# Side-chain requirements of a minibinder for a BlaI/MecI/CopY family regulator

The surface covered by the binder was a largely helical region of a bacterial BlaI/MecI/CopY family transcriptional regulator. It combined a stretch near the target's N-terminus with helices and loops toward its C-terminus, and presented both hydrophobic and charged side chains. The binder was a 63-residue miniprotein with two helices joined by an aspartate-rich loop.

Target sequence: MSKKDIPNLSPANFEIMKIVWEKGEATINDVVEAINAKRVDKLRRTTIQVQMNRLEEYGWLKHRKEGRTFYYTAVIEKQKTRRDIVMDIKERVFSGSPTELVKCLFDSSDLKPEDIKELRQLLDKYDKE

Starting binder sequence: SKAMAILIYLLIIILKRIIRRLRGSADDDDDDDDDDDDASNGISISEIMNYLELLEMIYEDLV

Computed backbone of the complex, before any changes:
């Protein structure tokens, strides 16, 4: 149930994981550079280092050492994380009810006709022959 | 996948509407749907905002 605690994966930690998934493996400096390239308010290396150490402690990252450099890789796959976040939203926001989720979607007036068409095609794919 | 991108996009829309409704109830009330309060009973606005930020980052990767 809580082995990786998806609700505890903060947006800041998720951004780190996103960088590691994209690069395949990354050093702390790689992550610092990637995070700070998108920020006006730069984060310190030590802040990111603490976050990555915690991600490793909780089983999201592992490292190997080559010379003096630690190279981090993701233990948890990106697609599994995405599915777990969606499931967590379903359980916590919609009380575990897929019907309530769908009701909320249809009650929204922001859906474009193309989005509805693609949803129908998805449902047909899972229901068909 | 395209199906995952569509689902994430729709969840973003829904969560934004939930946040707007919850904030509207705090500031200005009486025009809400009383039968829709189940979505907010066990979760705070800040938790929903965290989910929203996560979903937006996932969506950015899929497009």
């Amino acid at each position: 149930m809580s082995k990786k605690d998806i609700p505890n994966l903060s947006p800041a930690n998720f951004e780190i994981m996103k960088i590691v998934w994209e690069k395949g493996e990354a050093t702390i400096n790689d992550v610092v550079e990637a995070i700070n390239a998108k920020r006006v308010d730069k984060l310190r290396r030590t802040t990111i280092q603490v976050q990555m150490n915690r991600l490793e402690e909780y089983g999201w990252l592992k490292h190997r050492k080559e010379g003096r450099t630690f190279y981090y890789t993701a233990v948890i796959e990106k697609q599994k994380t995405r599915r777990d976040i969606v499931m967590d939203i379903k359980e916590r926001v919609f009380s575990g009810s897929p019907t309530e989720l769908v009701k909320c979607l249809f009650d929204s007036s922001d859906l474009k006709p193309e989005d509805i068409k693609e949803l129908r095609q998805l449902l047909d794919k899972y229901d068909k022959e | 996948s395209k199906a995952m991108a569509i689902l994430i996009y729709l969840l973003i829309i829904i969560l934004k509407r939930i946040i707007r409704r919850l904030r509207g109830s705090a500031d200005d009330d009486d025009d809400d749907d009383d039968d829709d309060d189940d979505a907010s009973n066990g979760i705070s606005i800040s938790e929903i905002m965290n989910y929203l930020e996560l979903l937006e980052m996932i969506y950015e990767d899929l497009v």

All structures and binding outcomes described here were computed predictions, and none was measured experimentally. Each mutant was made from the current lead, the best binder up to that point, and its mutations were carried forward only if it became the new lead.

## The binding faces of the two helices

The first mutant combined R17L, N50Y, Y51Q and D61M. Binder Arg17 had bonded to target Ser108 and Asp110, while binder Asn50 lay against target Pro11. Binder Tyr51 had hydrogen-bonded to target Asp88 and Arg92, and binder Asp61 had paired with target Lys18 and Arg82. The mutant was predicted to bind far more weakly than the starting design and could not be placed reliably on the target. Losing several polar interactions at once was a plausible cause.

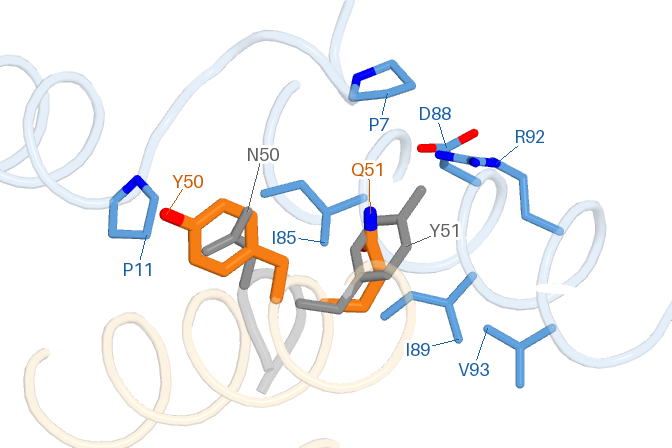
Y51Q and N50Y overlaid on the earlier pose near target Pro11, Asp88 and Arg92, with old side chains in gray, new ones in orange and target residues in blue. Here and below, any dashes link polar atoms that lie close in one sampled model; only those that persist from model to model count as bonds in the text.

L10A, L11N, I14F and I58V altered hydrophobic positions. On the first helix, Leu10 had touched target Leu105 and Leu119, Leu11 target Val86, and Ile14 target Phe94, Cys104 and Leu105. On the second, Ile58 had met target Phe14, Arg82 and Ile85. This combination scored far below the starting design, and its binding mode was uncertain. Shortened side chains, a polar amide and a bulky ring could each have spoiled the fit.

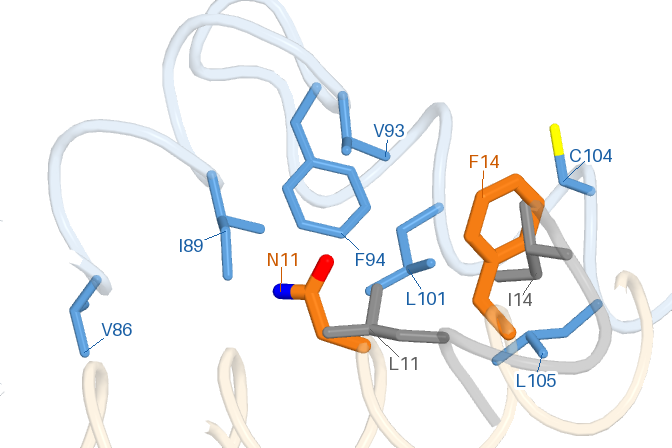
I14F and L11N beside target Val86, Phe94, Cys104 and Leu105.

In the mutant carrying I6R, I8W, I14M and L62W, binder Ile14 changed again. Ile6 had only grazed target Glu118 and Leu119, Ile8 had brushed target Val86, and Leu62 had rested on target Arg82. A much weaker binder was expected. No dependable complex emerged, so the loss could not be traced to a particular contact.

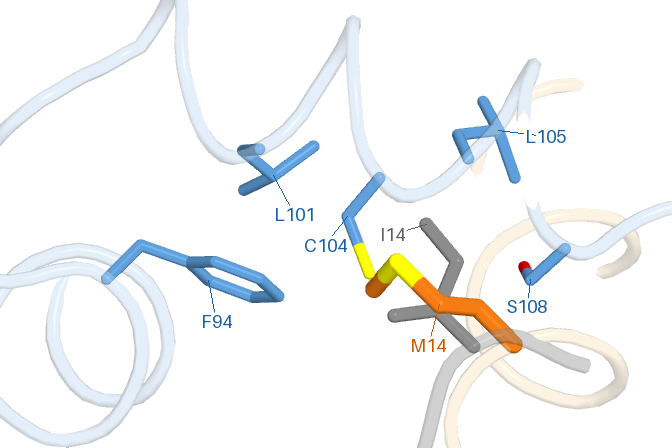
I14M among target Phe94, Leu101, Cys104 and Leu105.

A3S, I6L, D38S and L55D came next. Binder Ala3 and Ile6 had made marginal contacts and Asp38 no steady one, whereas Leu55 had packed against target Ile89. Predicted binding was far weaker, with no well-defined pose. A carboxylate facing an isoleucine is costly to desolvate, which made L55D a likely contributor, although it was not tested alone.

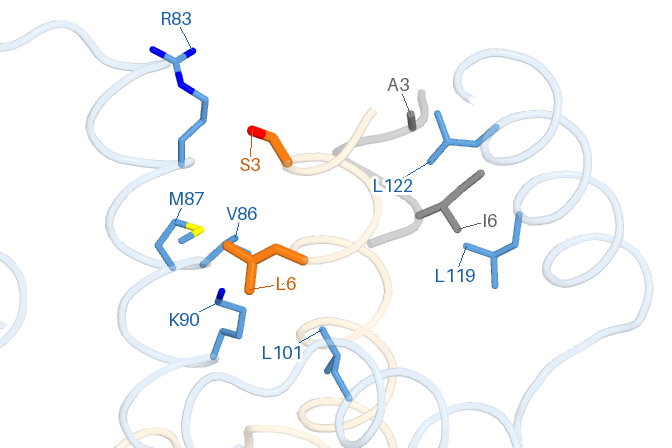
I6L and A3S overlaid on the earlier pose, with target Val86, Leu119 and Leu122.

## The helix ends and the target's charged side chains

M4F replaced a methionine that had only just reached target Arg83. The mutant was predicted to bind more tightly and became the current lead. Binder Phe4 lay against target Arg82 and Val86, although binder Leu62 lost its contact with that arginine. The rigid ring probably covered the valine and the arginine's aliphatic stem better than the flexible methionine had.

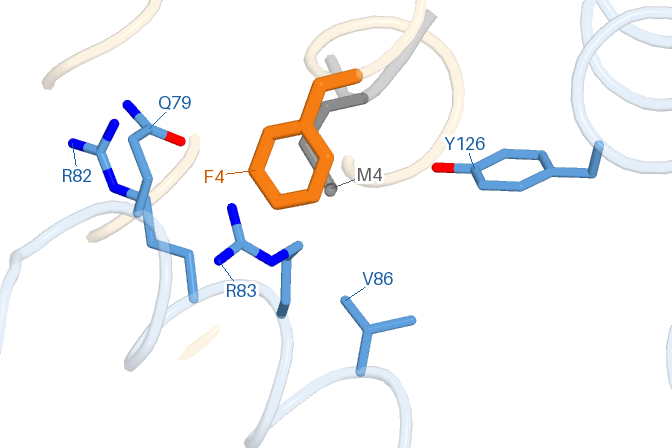
M4F beside target Arg82, Arg83 and Val86.

S46G removed a second-helix serine that had no persistent contact with the target. It scored about level with the current lead and was not kept. The glycine made no steady contact either.

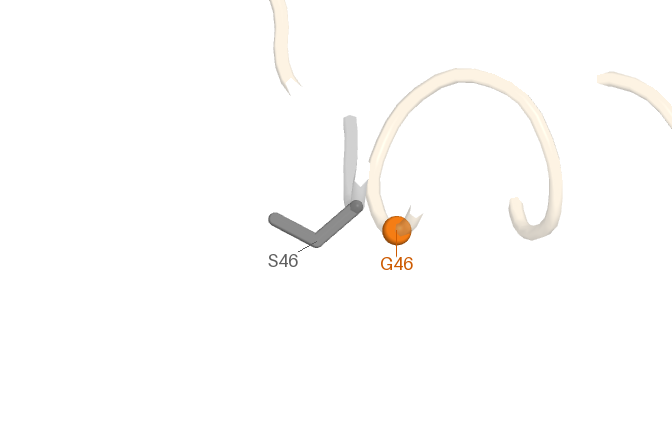
S46G, with no target residue near enough to be drawn.

S1L, F4Y, R21K and E47W were introduced together. Binder Ser1 and Arg21 had lacked steady partners, Phe4 had covered target Arg82 and Val86, and Glu47 had formed a salt bridge with target Arg92. The mutant was expected to be a far weaker binder, and its position on the target was unresolved. The lost charge pair or the added hydroxyl at binder position 4 may have been responsible.

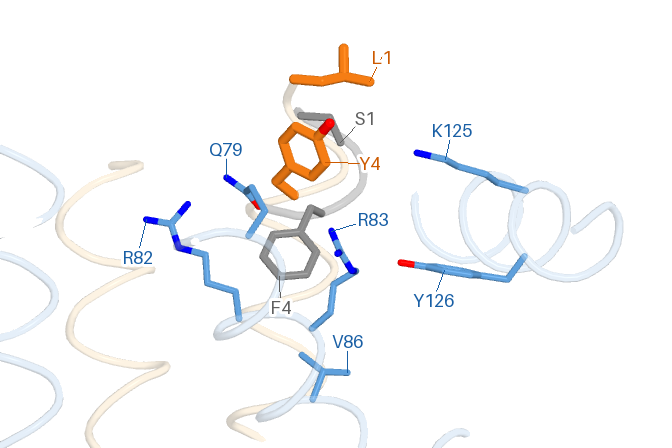
F4Y and S1L overlaid on the earlier pose near target Arg82, Val86, Lys125 and Tyr126.

D61S changed an aspartate that had bridged target Lys18 and Arg82 while lying near the like charge of target Glu22. It scored below the current lead. Binder Ser61 made a hydrogen bond to target Arg82, but the salt bridges were gone, suggesting that their attraction had outweighed any repulsion from the glutamate.

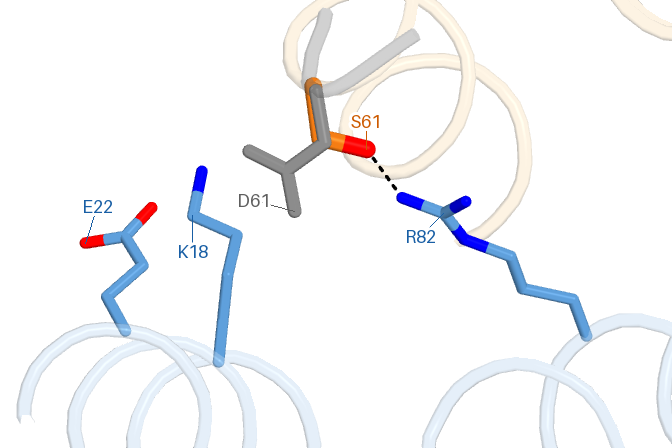
D61S with target Lys18, Glu22 and Arg82.

## The patches around target Phe14 and Phe94

The following mutant carried S1A, I14K, Y51F and L54F. Binder Ser1 had been free, Ile14 had sat on the patch around target Phe94, Tyr51 had bonded to target Asp88 and Arg92, and Leu54 had touched target Pro11 and Phe14. It was predicted to bind much more weakly, and no reliable pose was obtained. Placing lysine on a nonpolar patch and deleting the tyrosine hydroxyl were both plausible costs.

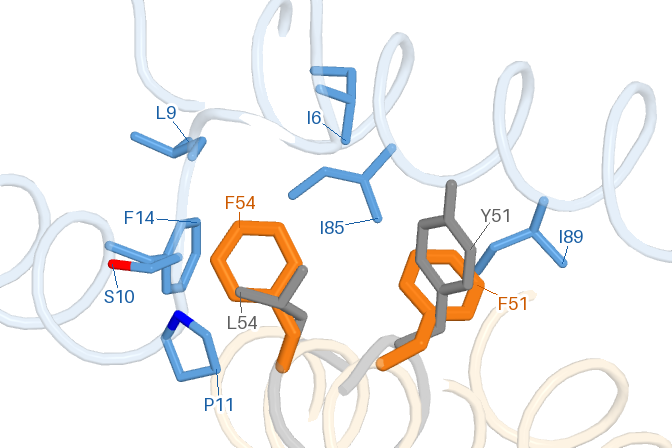
L54F and Y51F overlaid on the earlier pose near target Pro11, Phe14, Ile85 and Ile89.

I14A, R21N, Y51D and L54F revisited those three contact positions, along with binder Arg21, which had no steady partner. This mutant scored below the current lead. Binder Ala14 still touched target Phe94, Phe54 spread across target Leu9, Ser10, Pro11, Phe14 and Ile85, and the first helix gained contacts near its start. Binder Asp51 met target Ile89 and paired with Arg92, but did not reach target Asp88 or Val93. The loss of the tyrosine may have outweighed the added packing.

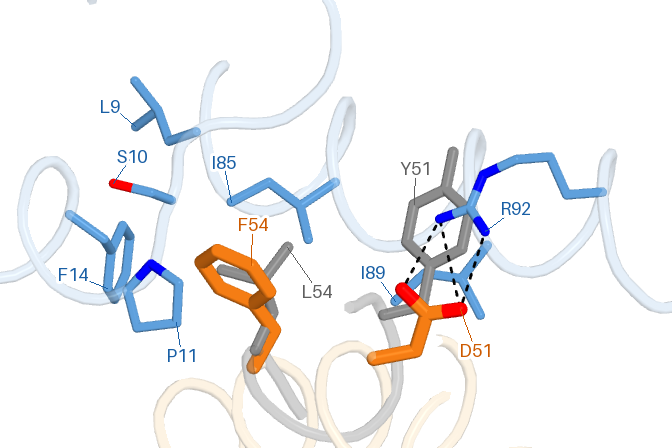
L54F and Y51D with target Pro11, Phe14, Ile89 and Arg92.

R17K exchanged an arginine that, in the current lead, only skimmed target Ser108 and Asp110. Predicted binding was essentially unchanged, and the lead stood. The lysine packed against that serine and formed a salt bridge with the aspartate, so closer contacts did not by themselves imply a better design.

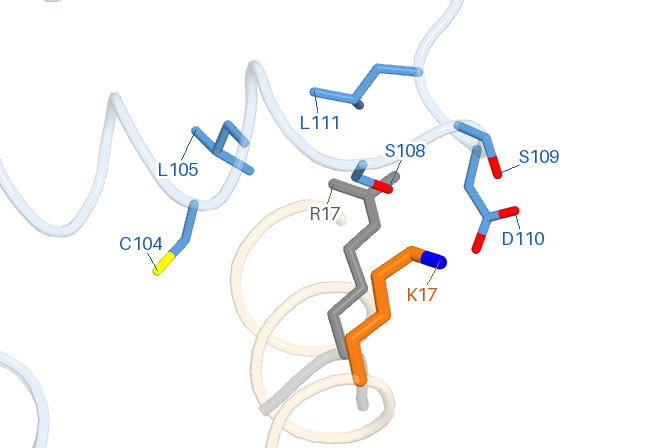
R17K beside target Ser108 and Asp110.

## The target's C-terminal helix and the interface margins

K2L, A5L, Y9F and I14A all lay on the binder's first helix. Lys2 and Ala5 had made no lasting contacts, Tyr9 had grazed target Asp115, and Ile14 had touched target Phe94, Cys104 and Leu105. The mutant was expected to be a stronger binder, and all four mutations entered the current lead.

Binder Leu2 now reached target Lys125 and Tyr126, Leu5 met target Leu122, and Phe9 lay along target Asp115, Glu118, Leu119 and Leu122. Binder Ala14 retained target Phe94 and Cys104, while binder Phe4, Ile6 and Leu7 gained contacts. Broader nonpolar coverage of the target's C-terminal helix was a likely explanation. However, the gains at those three unchanged residues had also appeared in the earlier mutant containing I14A, so the alanine may have let the helix settle differently.

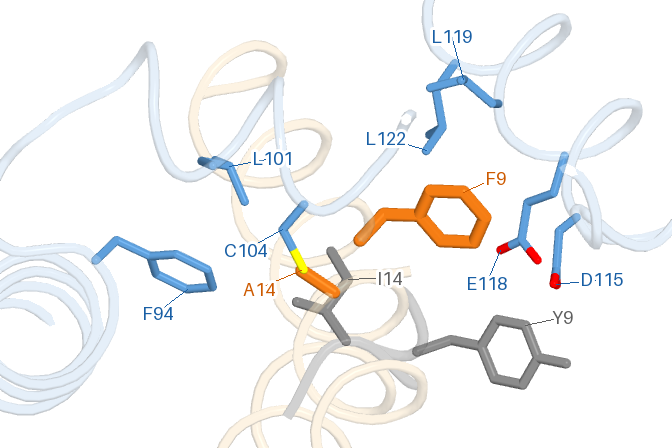
I14A and Y9F with target Phe94, Cys104, Asp115, Leu119 and Leu122.

N41K placed a positive charge at a loop position that had no stable contact with the target. The mutant scored about the same as the current lead and was set aside. The lysine likewise found no steady partner.

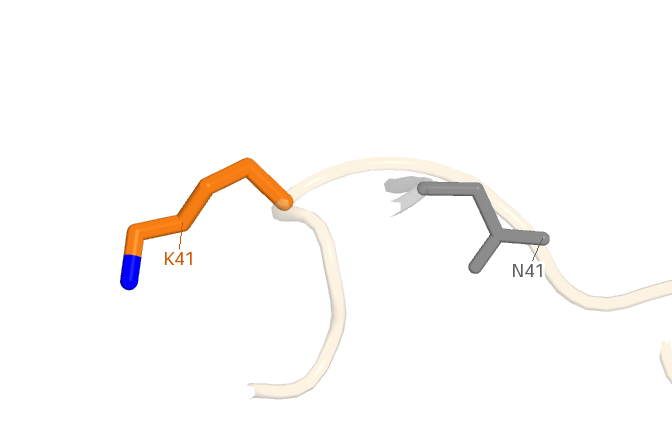
N41K, with the old binder overlaid on the new pose and no target residue close enough to be drawn.

E53I replaced a second-helix glutamate that had rested on target Pro11. The mutant was predicted to bind far more weakly. Isoleucine touched the same proline, so the contacts did not explain this large loss.

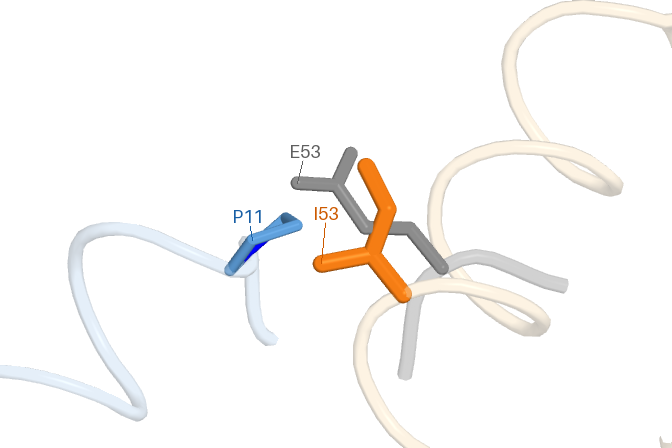
E53I next to target Pro11.

I43L altered a loop isoleucine that had leaned on target Arg92. No appreciable change in binding was predicted, and the mutation was not retained. Binder Leu43 additionally reached target Val93, and binder Asn41 bonded to the backbone of target Arg92, but binder Leu5 lost target Leu122. These shifts may have offset one another.

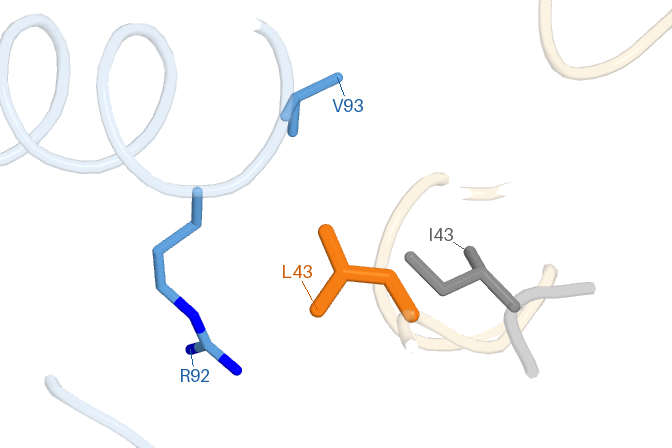
I43L beside target Arg92 and Val93.

F9Y, R17K, I43V and V63Q were then combined. Binder Phe9 had lain along the target's C-terminal helix, and Arg17 had by now engaged target Leu105, Asp110 and Leu111. Binder Ile43 had touched target Arg92, while Val63 had no steady partner. This mutant scored above the current lead and replaced it.

Binder Tyr9 hydrogen-bonded to target Asp115 and still packed on target Glu118 and Leu119. Binder Lys17 met target Cys104 and kept the bond to the backbone of target Leu105, without the salt bridge. Val43 touched target Arg92 and Val93, Gln63 grazed target Glu118, and Asp61 gained packing against target Lys18. The new hydrogen bond may have helped, but no mutation could be credited separately.

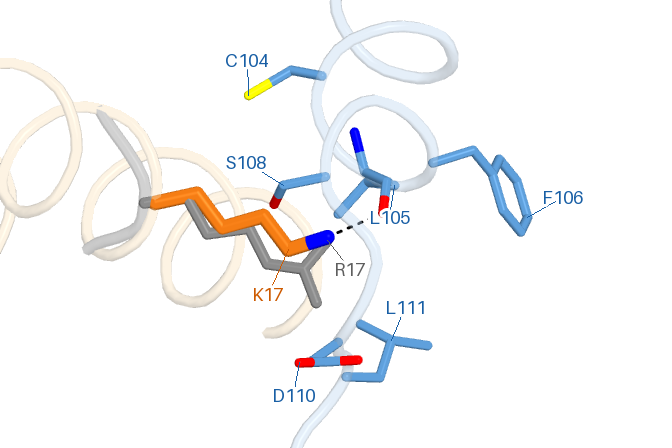
R17K with target Cys104, Leu105, Asp110 and Leu111.

## The hydrophobic centre and its flanking tyrosines

Another mutant carried I8L, L10F, L11Y and L55Y. Binder Ile8 had brushed target Val86, Leu10 had packed against target Leu105 and Leu119, Leu11 against target Phe94 and Leu101, and Leu55 against target Ile89. It was expected to be a much weaker binder and had no trustworthy pose. Three aromatic rings probably crowded a surface that had accommodated leucines.

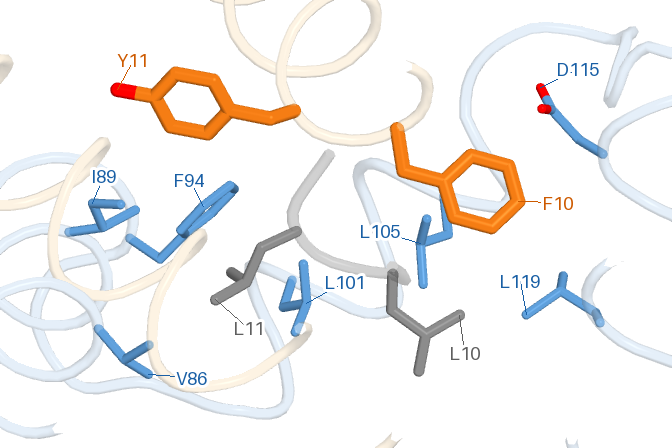
L11Y and L10F overlaid on the earlier pose near target Phe94, Leu101, Leu105 and Leu119.

L5Y, Y9W, L15E and Y59M each changed a contact residue. Binder Leu5 had met target Leu122, and Leu15 target Val93 and Phe94. Binder Tyr9 and Tyr59 had hydrogen-bonded to target Asp115 and Glu118, respectively. The mutant scored far below the current lead, and its placement was uncertain. A charge beside the hydrophobic patch and the removal of both tyrosines were possible causes.

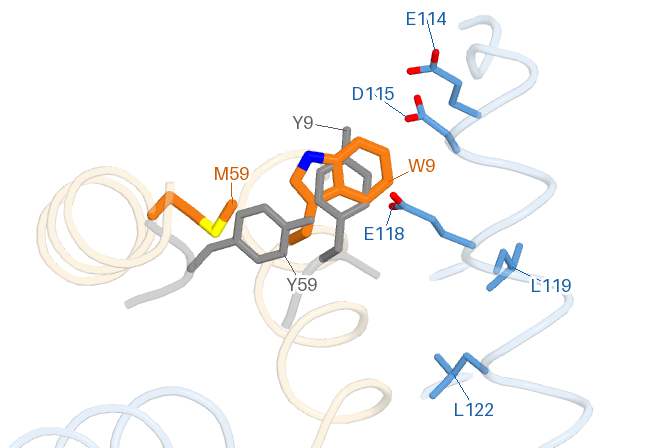
Y9W and Y59M with target Asp115, Glu118, Leu119 and Leu122.

I8V, Y9F, Y51V and L62M spanned both helices. Binder Ile8 had lightly touched target Val86 and Leu62 had rested on target Arg82, while Tyr9 had bonded to target Asp115 and Tyr51 to target Asp88 and Arg92. Binding was predicted to be far weaker, with no reliable complex. Since Phe9 had been present in an earlier lead, Y51V was the more likely liability, although it was not isolated.

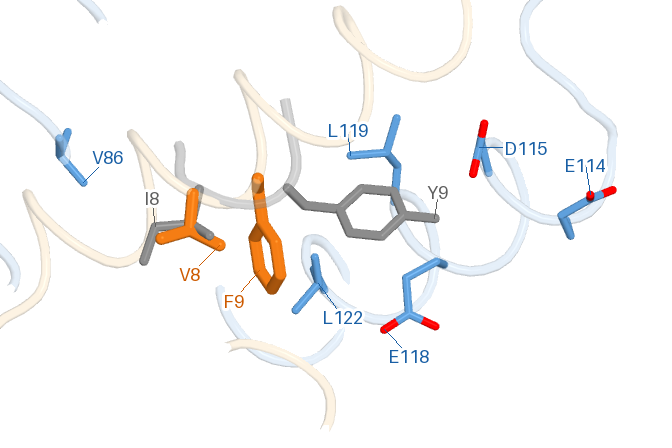
Y9F and I8V overlaid on the earlier pose near target Val86, Asp115 and Leu119.

## The interface as a whole

The best design was the lead established by F9Y, R17K, I43V and V63Q. It was predicted to bind far more tightly than the starting design, through a confidently modelled interface. Because binder position 9 had returned to tyrosine, its net mutations were K2L, M4F, A5L, I14A, R17K, I43V and V63Q.

Final binder sequence: SLAFLILIYLLIIALKKIIRRLRGSADDDDDDDDDDDDASNGVSISEIMNYLELLEMIYEDLQ

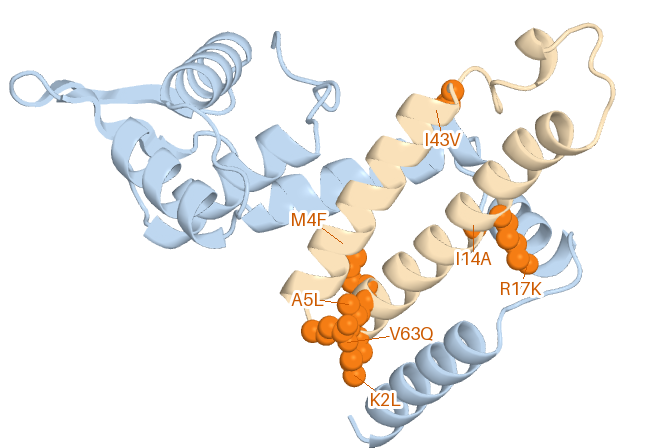
The final complex, with the target in pale blue, the binder in pale orange and side chains that differ from the start as orange spheres.

On the binder's first helix, the predictions favored an extended nonpolar face. Phenylalanine at position 4, against target Arg82 and Val86, was the only gain shown by a single mutation. Support for the rest of this face came from combinations: leucines at 2 and 5 and tyrosine at 9 along the target's C-terminal helix, and leucines at 10, 11 and 15 with a small alanine at 14 around target Phe94 and Leu105. Either lysine or arginine served at binder position 17, and a branched aliphatic residue at loop position 43.

On the second helix, the predictions favored keeping Tyr51 against target Asp88 and Arg92, Tyr59 against target Glu118, and aliphatic residues at 54, 55 and 58 over target Phe14, Ile85 and Ile89. Single mutations supported retaining binder Asp61, near target Lys18, and binder Glu53, whereas the case for Glu47 was less direct. The changes to avoid, judged mostly from combined mutations, were charges or bulky rings in the leucine-rich centre and the removal of polar side chains that paired with the target's charged residues.